Editing a minibinder against bacterial ribosomal protein bS16

The most distinctive residue at this site is a tyrosine on one of the target's strands, offering both a broad ring and a hydroxyl on a surface rich in lysine and arginine. The target is bS16, a protein of the bacterial small ribosomal subunit, and the binder is a 72-residue minibinder. Every structure here is computed, and each effect on binding is a model's judgement rather than a measurement.

Target sequence: MAVVIRLSRKGQKKRPFYRLVAAEKGSKRDGRFLEILGTYNPMLEEEKENLPKISLKEDRIQYWLGNGALPTKVARSVIFKGSETLKKEITETENARIEKKRAKRKARAAKQKSAA

Starting binder: DVSEEYWDRAVEDIYEIVMDIAKKEKLTLKIVKKVIKDYLKNEAPDIDLSDFEIKALTYLIYPLVIHEMANQ

Structure prediction before any mutation:
Amino acid sequence: MAVVIRLSRKGQKKRPFYRLVAAEKGSKRDGRFLEILGTYNPMLEEEKENLPKISLKEDRIQYWLGNGALPTKVARSVIFKGSETLKKEITETENARIEKKRAKRKARAAKQKSAA
Amino acid sequence: DVSEEYWDRAVEDIYEIVMDIAKKEKLTLKIVKKVIKDYLKNEAPDIDLSDFEIKALTYLIYPLVIHEMANQ
């Protein structure tokens, strides 16, 4: 089962607000999701309403990422803006994957060169 | 009226277009709003947004791109 982390539009036309959700990839018309991971309200006036624009359930996001869930680019950007902890962890995971691919390519190229 | 997948694709496309512009020139709210309007007219005509909804989407996209560019 492929899980994505994406934004889902909610609220009223005059007060739209977004949820960060874990959802099955390809889940379409019913708009179903597996879990709510946070909220983003870009129109919120933080000083006036004394509430943050972004609120994240960091432990639940960590859980889904650890189980292979992939955030969309916009969802990733919301997470990065809302949590320096998650930004660091995601960046480290992405960097580790890049280094694994580089090492694998180097090993493959070295094998082909020595076989000539 | 439109599917979550179709809306998500439109938002992801708009984000990438704005990111590409931000790499080349200084980003403004007016630029983001124009990208949204042009995209909806040309690429996603089934997504019908009011002027207020376009403003809300502008305020979703603009700060995310500014933050991403600052973290170069």
């Amino acid at each position: 089962m492929a899980v994505v982390i994406r934004l889902s539009r909610k609220g009223q036309k005059k007060r739209p607000f977004y949820r960060l959700v874990a959802a099955e990839k390809g889940s379409k018309r019913d708009g179903r999701f597996l879990e709510i991971l946070g909220t983003y309200n870009p129109m919120l006036e933080e000083e006036k309403e004394n509430l943050p624009k972004i609120s994240l359930k960091e432990d639940r996001i960590q859980y889904w990422l650890g189980n292979g869930a992939l955030p969309t680019k916009v969802a990733r950007s919301v997470i990065f803006k809302g949590s320096e902890t998650l930004k660091k962890e995601i960046t480290e995971t992405e960097n580790a994957r890049i280094e694994k691919k580089r090492a694998k390519r180097k090993a493959r190229a070295a094998k082909q060169k020595s076989a000539a | 009226d439109v599917s979550e997948e179709y809306w998500d694709r439109a938002v992801e496309d708009i984000y990438e277009i704005v990111m590409d512009i931000a790499k080349k020139e200084k980003l403004t709210l007016k630029i983001v709003k124009k990208v949204i309007k042009d995209y909806l007219k040309n690429e996603a005509p089934d997504i019908d947004l009011s002027d207020f909804e376009i403003k809300a989407l502008t305020y979703l996209i603009y700060p995310l791109v500014i933050h991403e560019m600052a973290n170069q």

That tyrosine is the target's Tyr40. In the starting model, the binder's third helix lies against it and against Tyr18, Pro16 and Met43. The binder's first helix reaches the target's Arg6 and Arg9 at one end, and Thr72, Lys73 and Val74 farther along. Each edit is made on the best design so far, which I call the working design, and compared with it.

1. Predicted affinity following L60K turns out far lower. The binder's Leu60, in the third helix, rests against the target's Leu7, Tyr18 and Tyr40, and with lysine there the model finds no reliable way to dock the binder. The likely reason is that this greasy patch offers nothing to compensate a charge pulled out of water. Leucine stays.

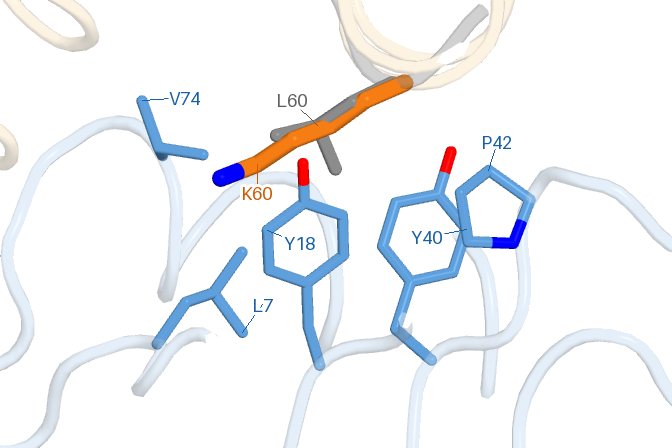
L60K near the target's Leu7, Tyr18 and Tyr40, with the old side chain gray, the new one orange and target residues blue. Throughout, dashed lines are the polar contacts of just the one model drawn; the text goes by what most predictions agree on, which may be fewer bonds.

2. In silico, the L49M variant's affinity improves over the working design. Leu49, in a binder loop, only grazes the target's Arg9, and methionine makes no lasting contact at all. The binder's Asp8 also loses its salt bridge to the target's Arg6. These contacts don't explain the gain, though a more flexible side chain might let the loop settle differently. L49M is carried forward.

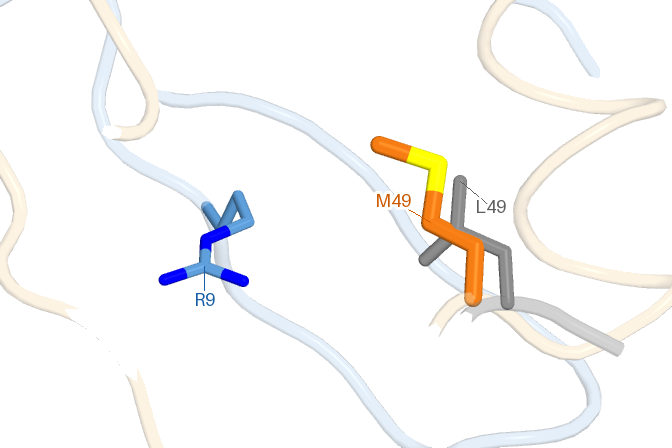
L49M beside the target's Arg9.

3. Per the model, binding after E4F moves downward. Glu4, early in the binder's first helix, forms salt bridges with the target's Arg6 and Arg9 and a hydrogen bond with Ser8, whereas phenylalanine merely brushes Arg9. The binder's Asp8 regains its bridge to Arg6, but the third helix loses packing on the target's Leu7, Pro42 and Met43. A ring seems a poor substitute for a carboxylate between arginines, and Glu4 is retained.

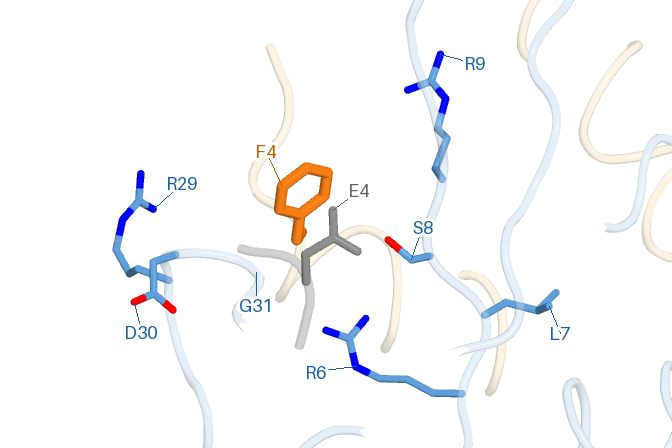
E4F with the target's Arg6, Ser8 and Arg9.

4. With L60I, computed affinity comes out much lower. Isoleucine keeps the third helix against the target's Tyr18 and Tyr40, adds Pro42 and makes a backbone hydrogen bond to Tyr40, but it no longer reaches Leu7. Elsewhere, the binder's Ala56 comes off the target's Met43, while its Glu53 gains a salt bridge to Arg9. The patch may be sensitive to shape as well as greasiness, although these shifts hardly account for so large a drop. The edit is discarded.

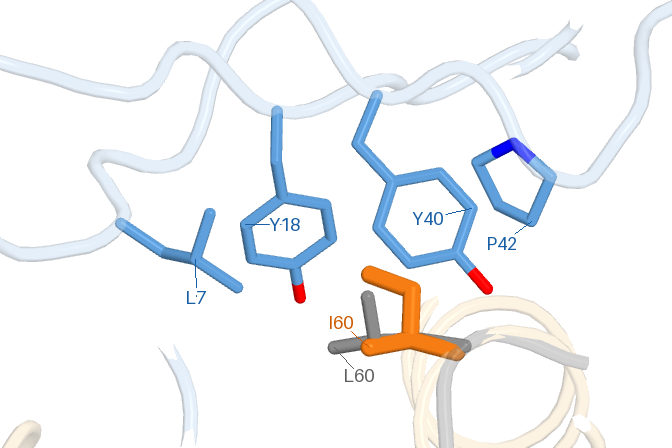
L60I among the target's Leu7, Tyr18, Tyr40 and Pro42.

5. The W7F variant's modelled affinity is on par with the working design. Trp7, in the binder's first helix, lies against the target's Leu7, Arg9 and Tyr18, and the smaller ring gives up only Leu7. The binder's Glu4 and Glu53 pick up contacts while its Tyr59 loses one. An aromatic face against the arginine and tyrosine appears to be enough here, but with nothing gained, tryptophan remains.

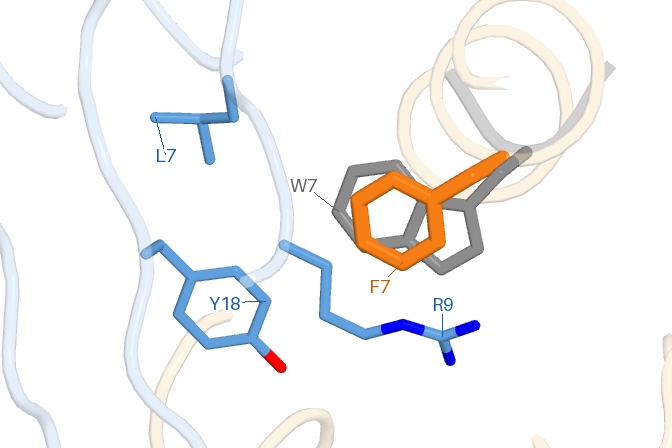
W7F next to the target's Leu7, Arg9 and Tyr18.

6. After L64W, predicted binding falls sharply. The binder's Leu64 sits a helical turn beyond Leu60, fitted between the target's Tyr40 and the helix bearing Ser77, Val78 and Lys81. With tryptophan, no convincing complex emerges. The indole is probably too bulky for that space, so the working design keeps leucine.

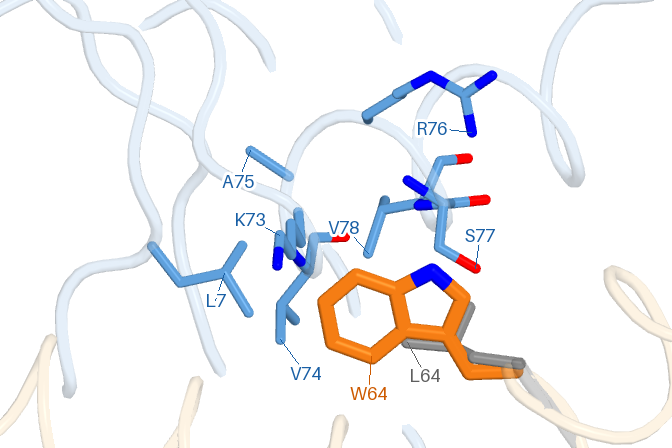
L64W, with the variant laid onto the earlier design's pose, near the target's Val74, Ser77 and Val78.

7. Expected affinity following D8N turns out higher. In the working design, Asp8 of the first helix leans on the target's Arg6 without a salt bridge. Asparagine hydrogen bonds to the backbone of the target's Leu7, plausibly because its amide can donate a hydrogen bond, which a carboxylate cannot. The binder's Glu4 also gains a hydrogen bond to the Arg9 backbone and packing on Gly31, while its Glu12 and Tyr59 lose packing on the target's Lys73 and Pro42, respectively. D8N joins L49M in the working design.

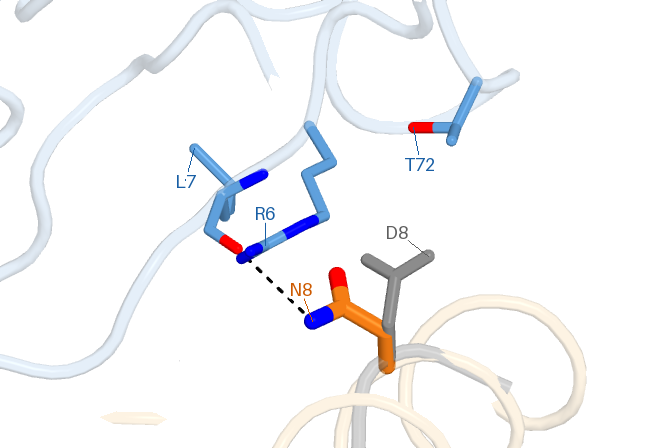
D8N with the target's Arg6, Leu7 and Thr72.

8. In silico, the P63E variant's affinity rises above that of the working design. Pro63, in the binder's third helix, scarcely meets the target's Tyr40 and Lys81. Glutamate hydrogen bonds to Tyr40 and forms a salt bridge with the target's Lys53, so its charge has ready partners. Removing a proline may also make the helix more regular, and this edit can't separate the two effects. The binder's Leu57 gains a backbone hydrogen bond to the target's Tyr18 and its Glu12 packs on Lys73 again, though contacts with the target's Asp30 and a hydrogen bond to Ser77 disappear. P63E is carried forward too.

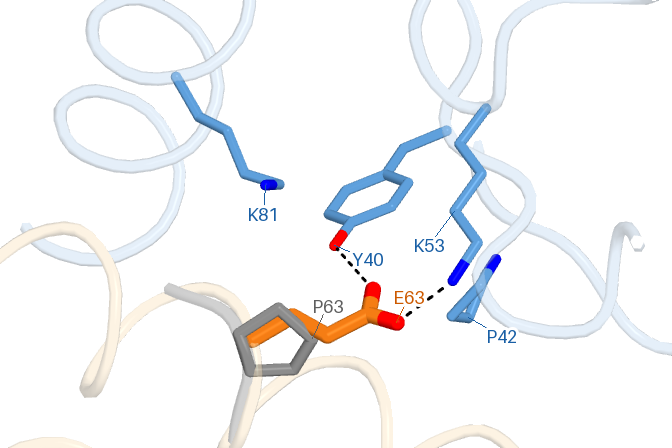
P63E with the target's Tyr40, Pro42, Lys53 and Lys81.

9. Per the model, binding after K55R moves neither up nor down. Lysine and arginine at this third-helix position both lie against the target's Met43. That contact presumably uses the hydrocarbon stem they share, leaving the charged tip with little to do. Lys55 stays.

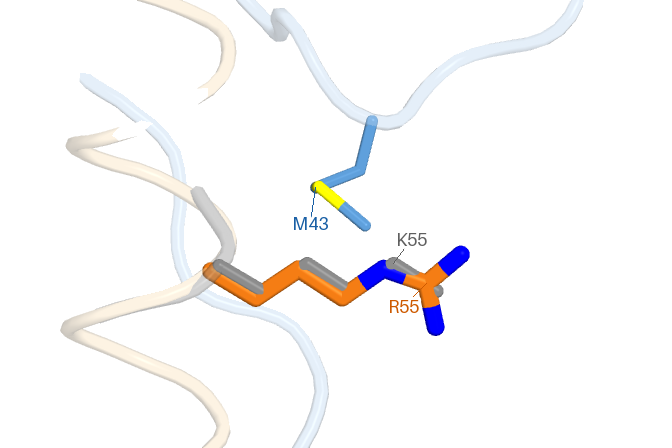
K55R beside the target's Met43.

10. Predicted affinity following E5G is essentially unchanged. Glu5, in the binder's first helix, only skims the target's Gly26, and glycine has no consistent contact. The neighboring Glu4 loses its hydrogen bond to the target's Arg9 backbone, and the binder's Glu53 leaves Pro16, at no apparent cost. Unlike Glu4, this glutamate looks peripheral, but removing it brings no benefit and the edit isn't adopted.

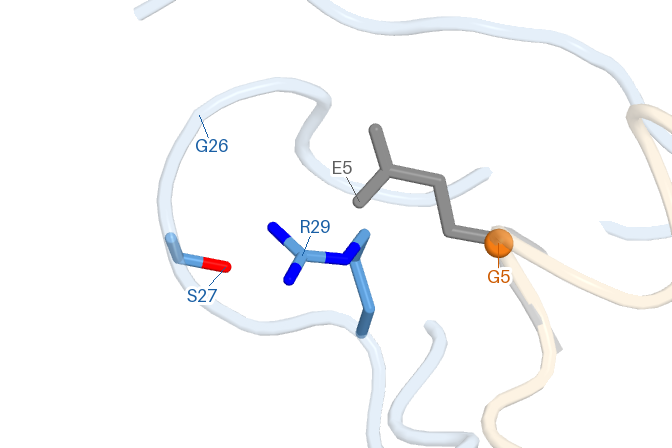
E5G near the target's Gly26, Ser27 and Arg29.

11. The E68S variant's computed affinity is level with the working design. Glu68, late in the third helix, has a salt bridge to the target's Arg76 in the starting model, but by now it just brushes Arg76, Ser77 and Phe80. Serine makes no stable contact, and there is probably little left to lose. The working design is unchanged.

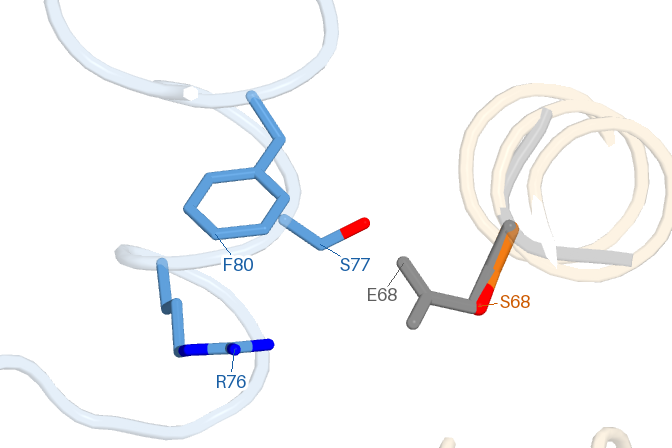
E68S near the target's Arg76, Ser77 and Phe80.

12. Modelled binding after L60R drops steeply. The binder's Leu60 now nestles against the target's Leu7, Tyr18, Tyr40 and Pro42, and arginine leaves the model without a dependable bound arrangement. Arginine can stack on tyrosine, but the result matches lysine's, suggesting that a long, positive side chain doesn't suit this patch. The edit is dropped.

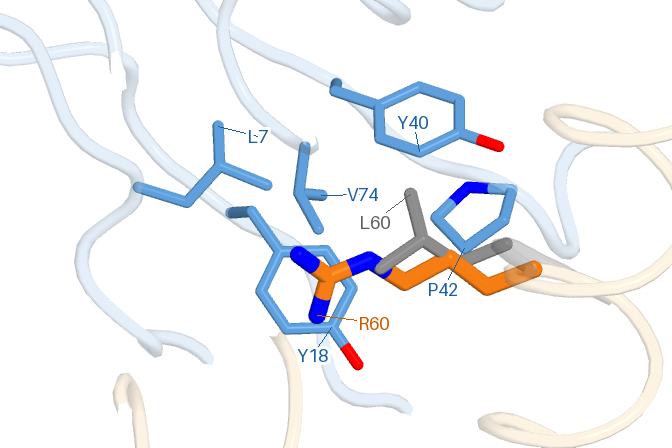
L60R among the target's Leu7, Tyr18, Tyr40 and Pro42.

13. Expected affinity following L60V turns out about the same. Valine holds the third helix against the target's Tyr18, Tyr40 and Pro42 while letting go of Leu7. Isoleucine also loses Leu7 and also branches at the beta carbon, so neither feature alone explains its poor showing. Valine's smaller size may be easier to accommodate, or the D8N/P63E background, absent in design 4, may be more forgiving. Leu60 is retained.

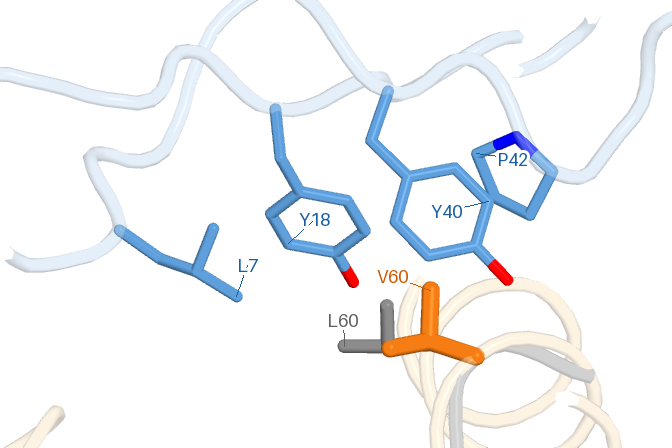
L60V with the target's Leu7, Tyr18, Tyr40 and Pro42.

14. In silico, the E16V variant's affinity matches the working design. Glu16, in the first helix, both packs on the target's Lys73 and forms a salt bridge with it, and valine keeps only the packing. The ion pair may be worth little because water competes for both charges. Glutamate stays in place.

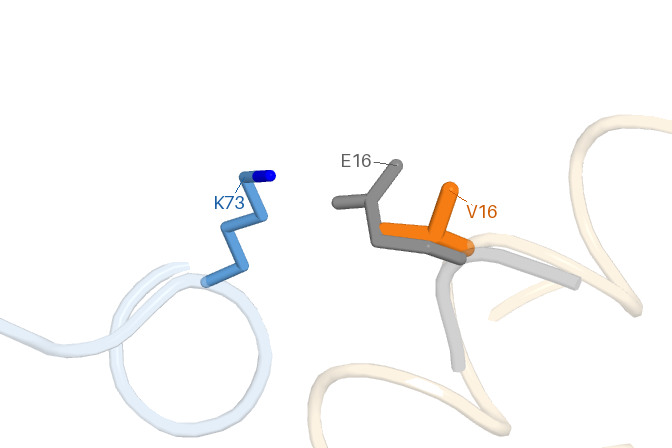
E16V beside the target's Lys73.

15. Per the model, binding after F52D holds steady. The binder's Phe52, in the third helix, touches the target's Pro16 and Met43 at the start, but in the working design it rests only on Lys14. Aspartate does likewise, without forming a salt bridge. Tolerance of so different a side chain suggests an exposed edge of the interface. The edit isn't kept.

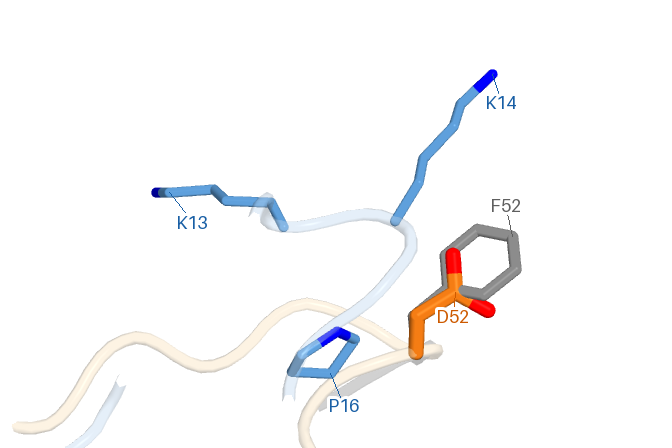
F52D near the target's Lys13, Lys14 and Pro16.

16. Predicted affinity following L64V shows no real change. The shorter side chain still meets the target's Ser77 and Val78 but no longer reaches Tyr40 or Lys81. The binder's Tyr59 and His67 gain packing on the target's Pro42 and Phe80, its Tyr15 trades packing on Ser77 for a hydrogen bond, and its Glu12 loses packing on Val74. Taken with the tryptophan result, this suggests that the third helix can adjust to less bulk here but not to much more. Leu64 remains.

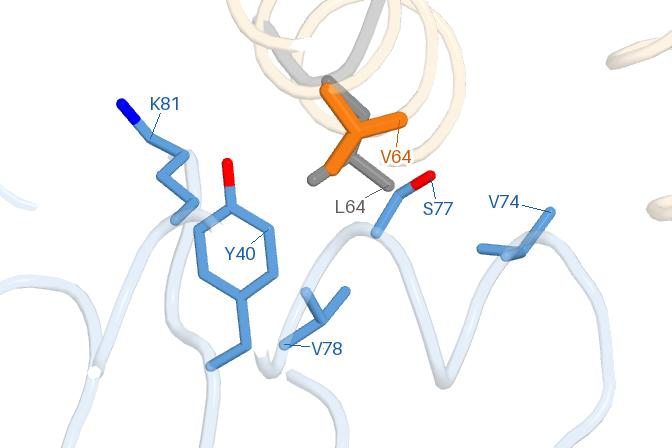
L64V with the target's Tyr40, Ser77, Val78 and Lys81.

17. The L57M variant's modelled affinity is comparable to the working design's. At this third-helix position, both leucine and methionine hydrogen bond to the target's Tyr18 through the binder's backbone. That bond needs no particular side chain, which probably explains the tie. Leucine is kept.

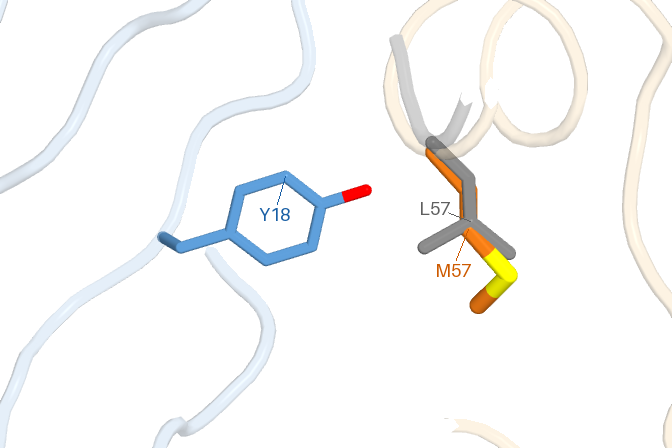
L57M beside the target's Tyr18.

The best design overall is the one from design 8, carrying L49M/D8N/P63E. It is predicted to bind far better than the starting binder, and its modelled interface is a confident one.

Final binder: DVSEEYWNRAVEDIYEIVMDIAKKEKLTLKIVKKVIKDYLKNEAPDIDMSDFEIKALTYLIYELVIHEMANQ

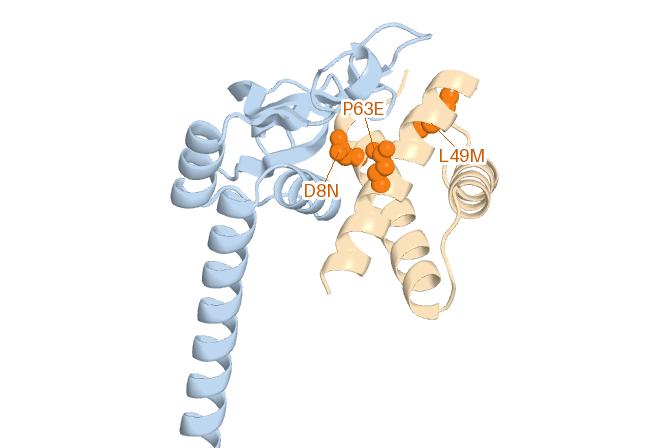
The whole final complex, with the target pale blue, the binder pale orange and the L49M/D8N/P63E side chains as orange spheres.

So what does this target want? The predictions favor a nonpolar core, with binder position 60 on the target's Leu7, Tyr18, Tyr40 and Pro42, and position 64 between Tyr40 and the Ser77 to Lys81 stretch. Leucine suits both, and valine is tolerated at either one in the final background. An aromatic at binder position 7, tryptophan or phenylalanine, covers the target's Arg9 and Tyr18.

Around that core, they favor polar groups with specific partners: binder Glu4 for the target's Arg6, Ser8 and Arg9, Asn8 for the Leu7 backbone, and Glu63 for Tyr40 and Lys53. Met49 is favored too, for reasons the contacts leave open. The binder's Val11, Glu12 and Tyr15 sit against the target's stretch from Thr72 to Ser77, but no edit tests them. Positions 5, 16, 52, 55, 57 and 68 each accept the one substitution tried. The changes the predictions argue against are lysine, arginine or isoleucine at 60, tryptophan at 64, and trading the carboxylate at 4 for a phenyl ring.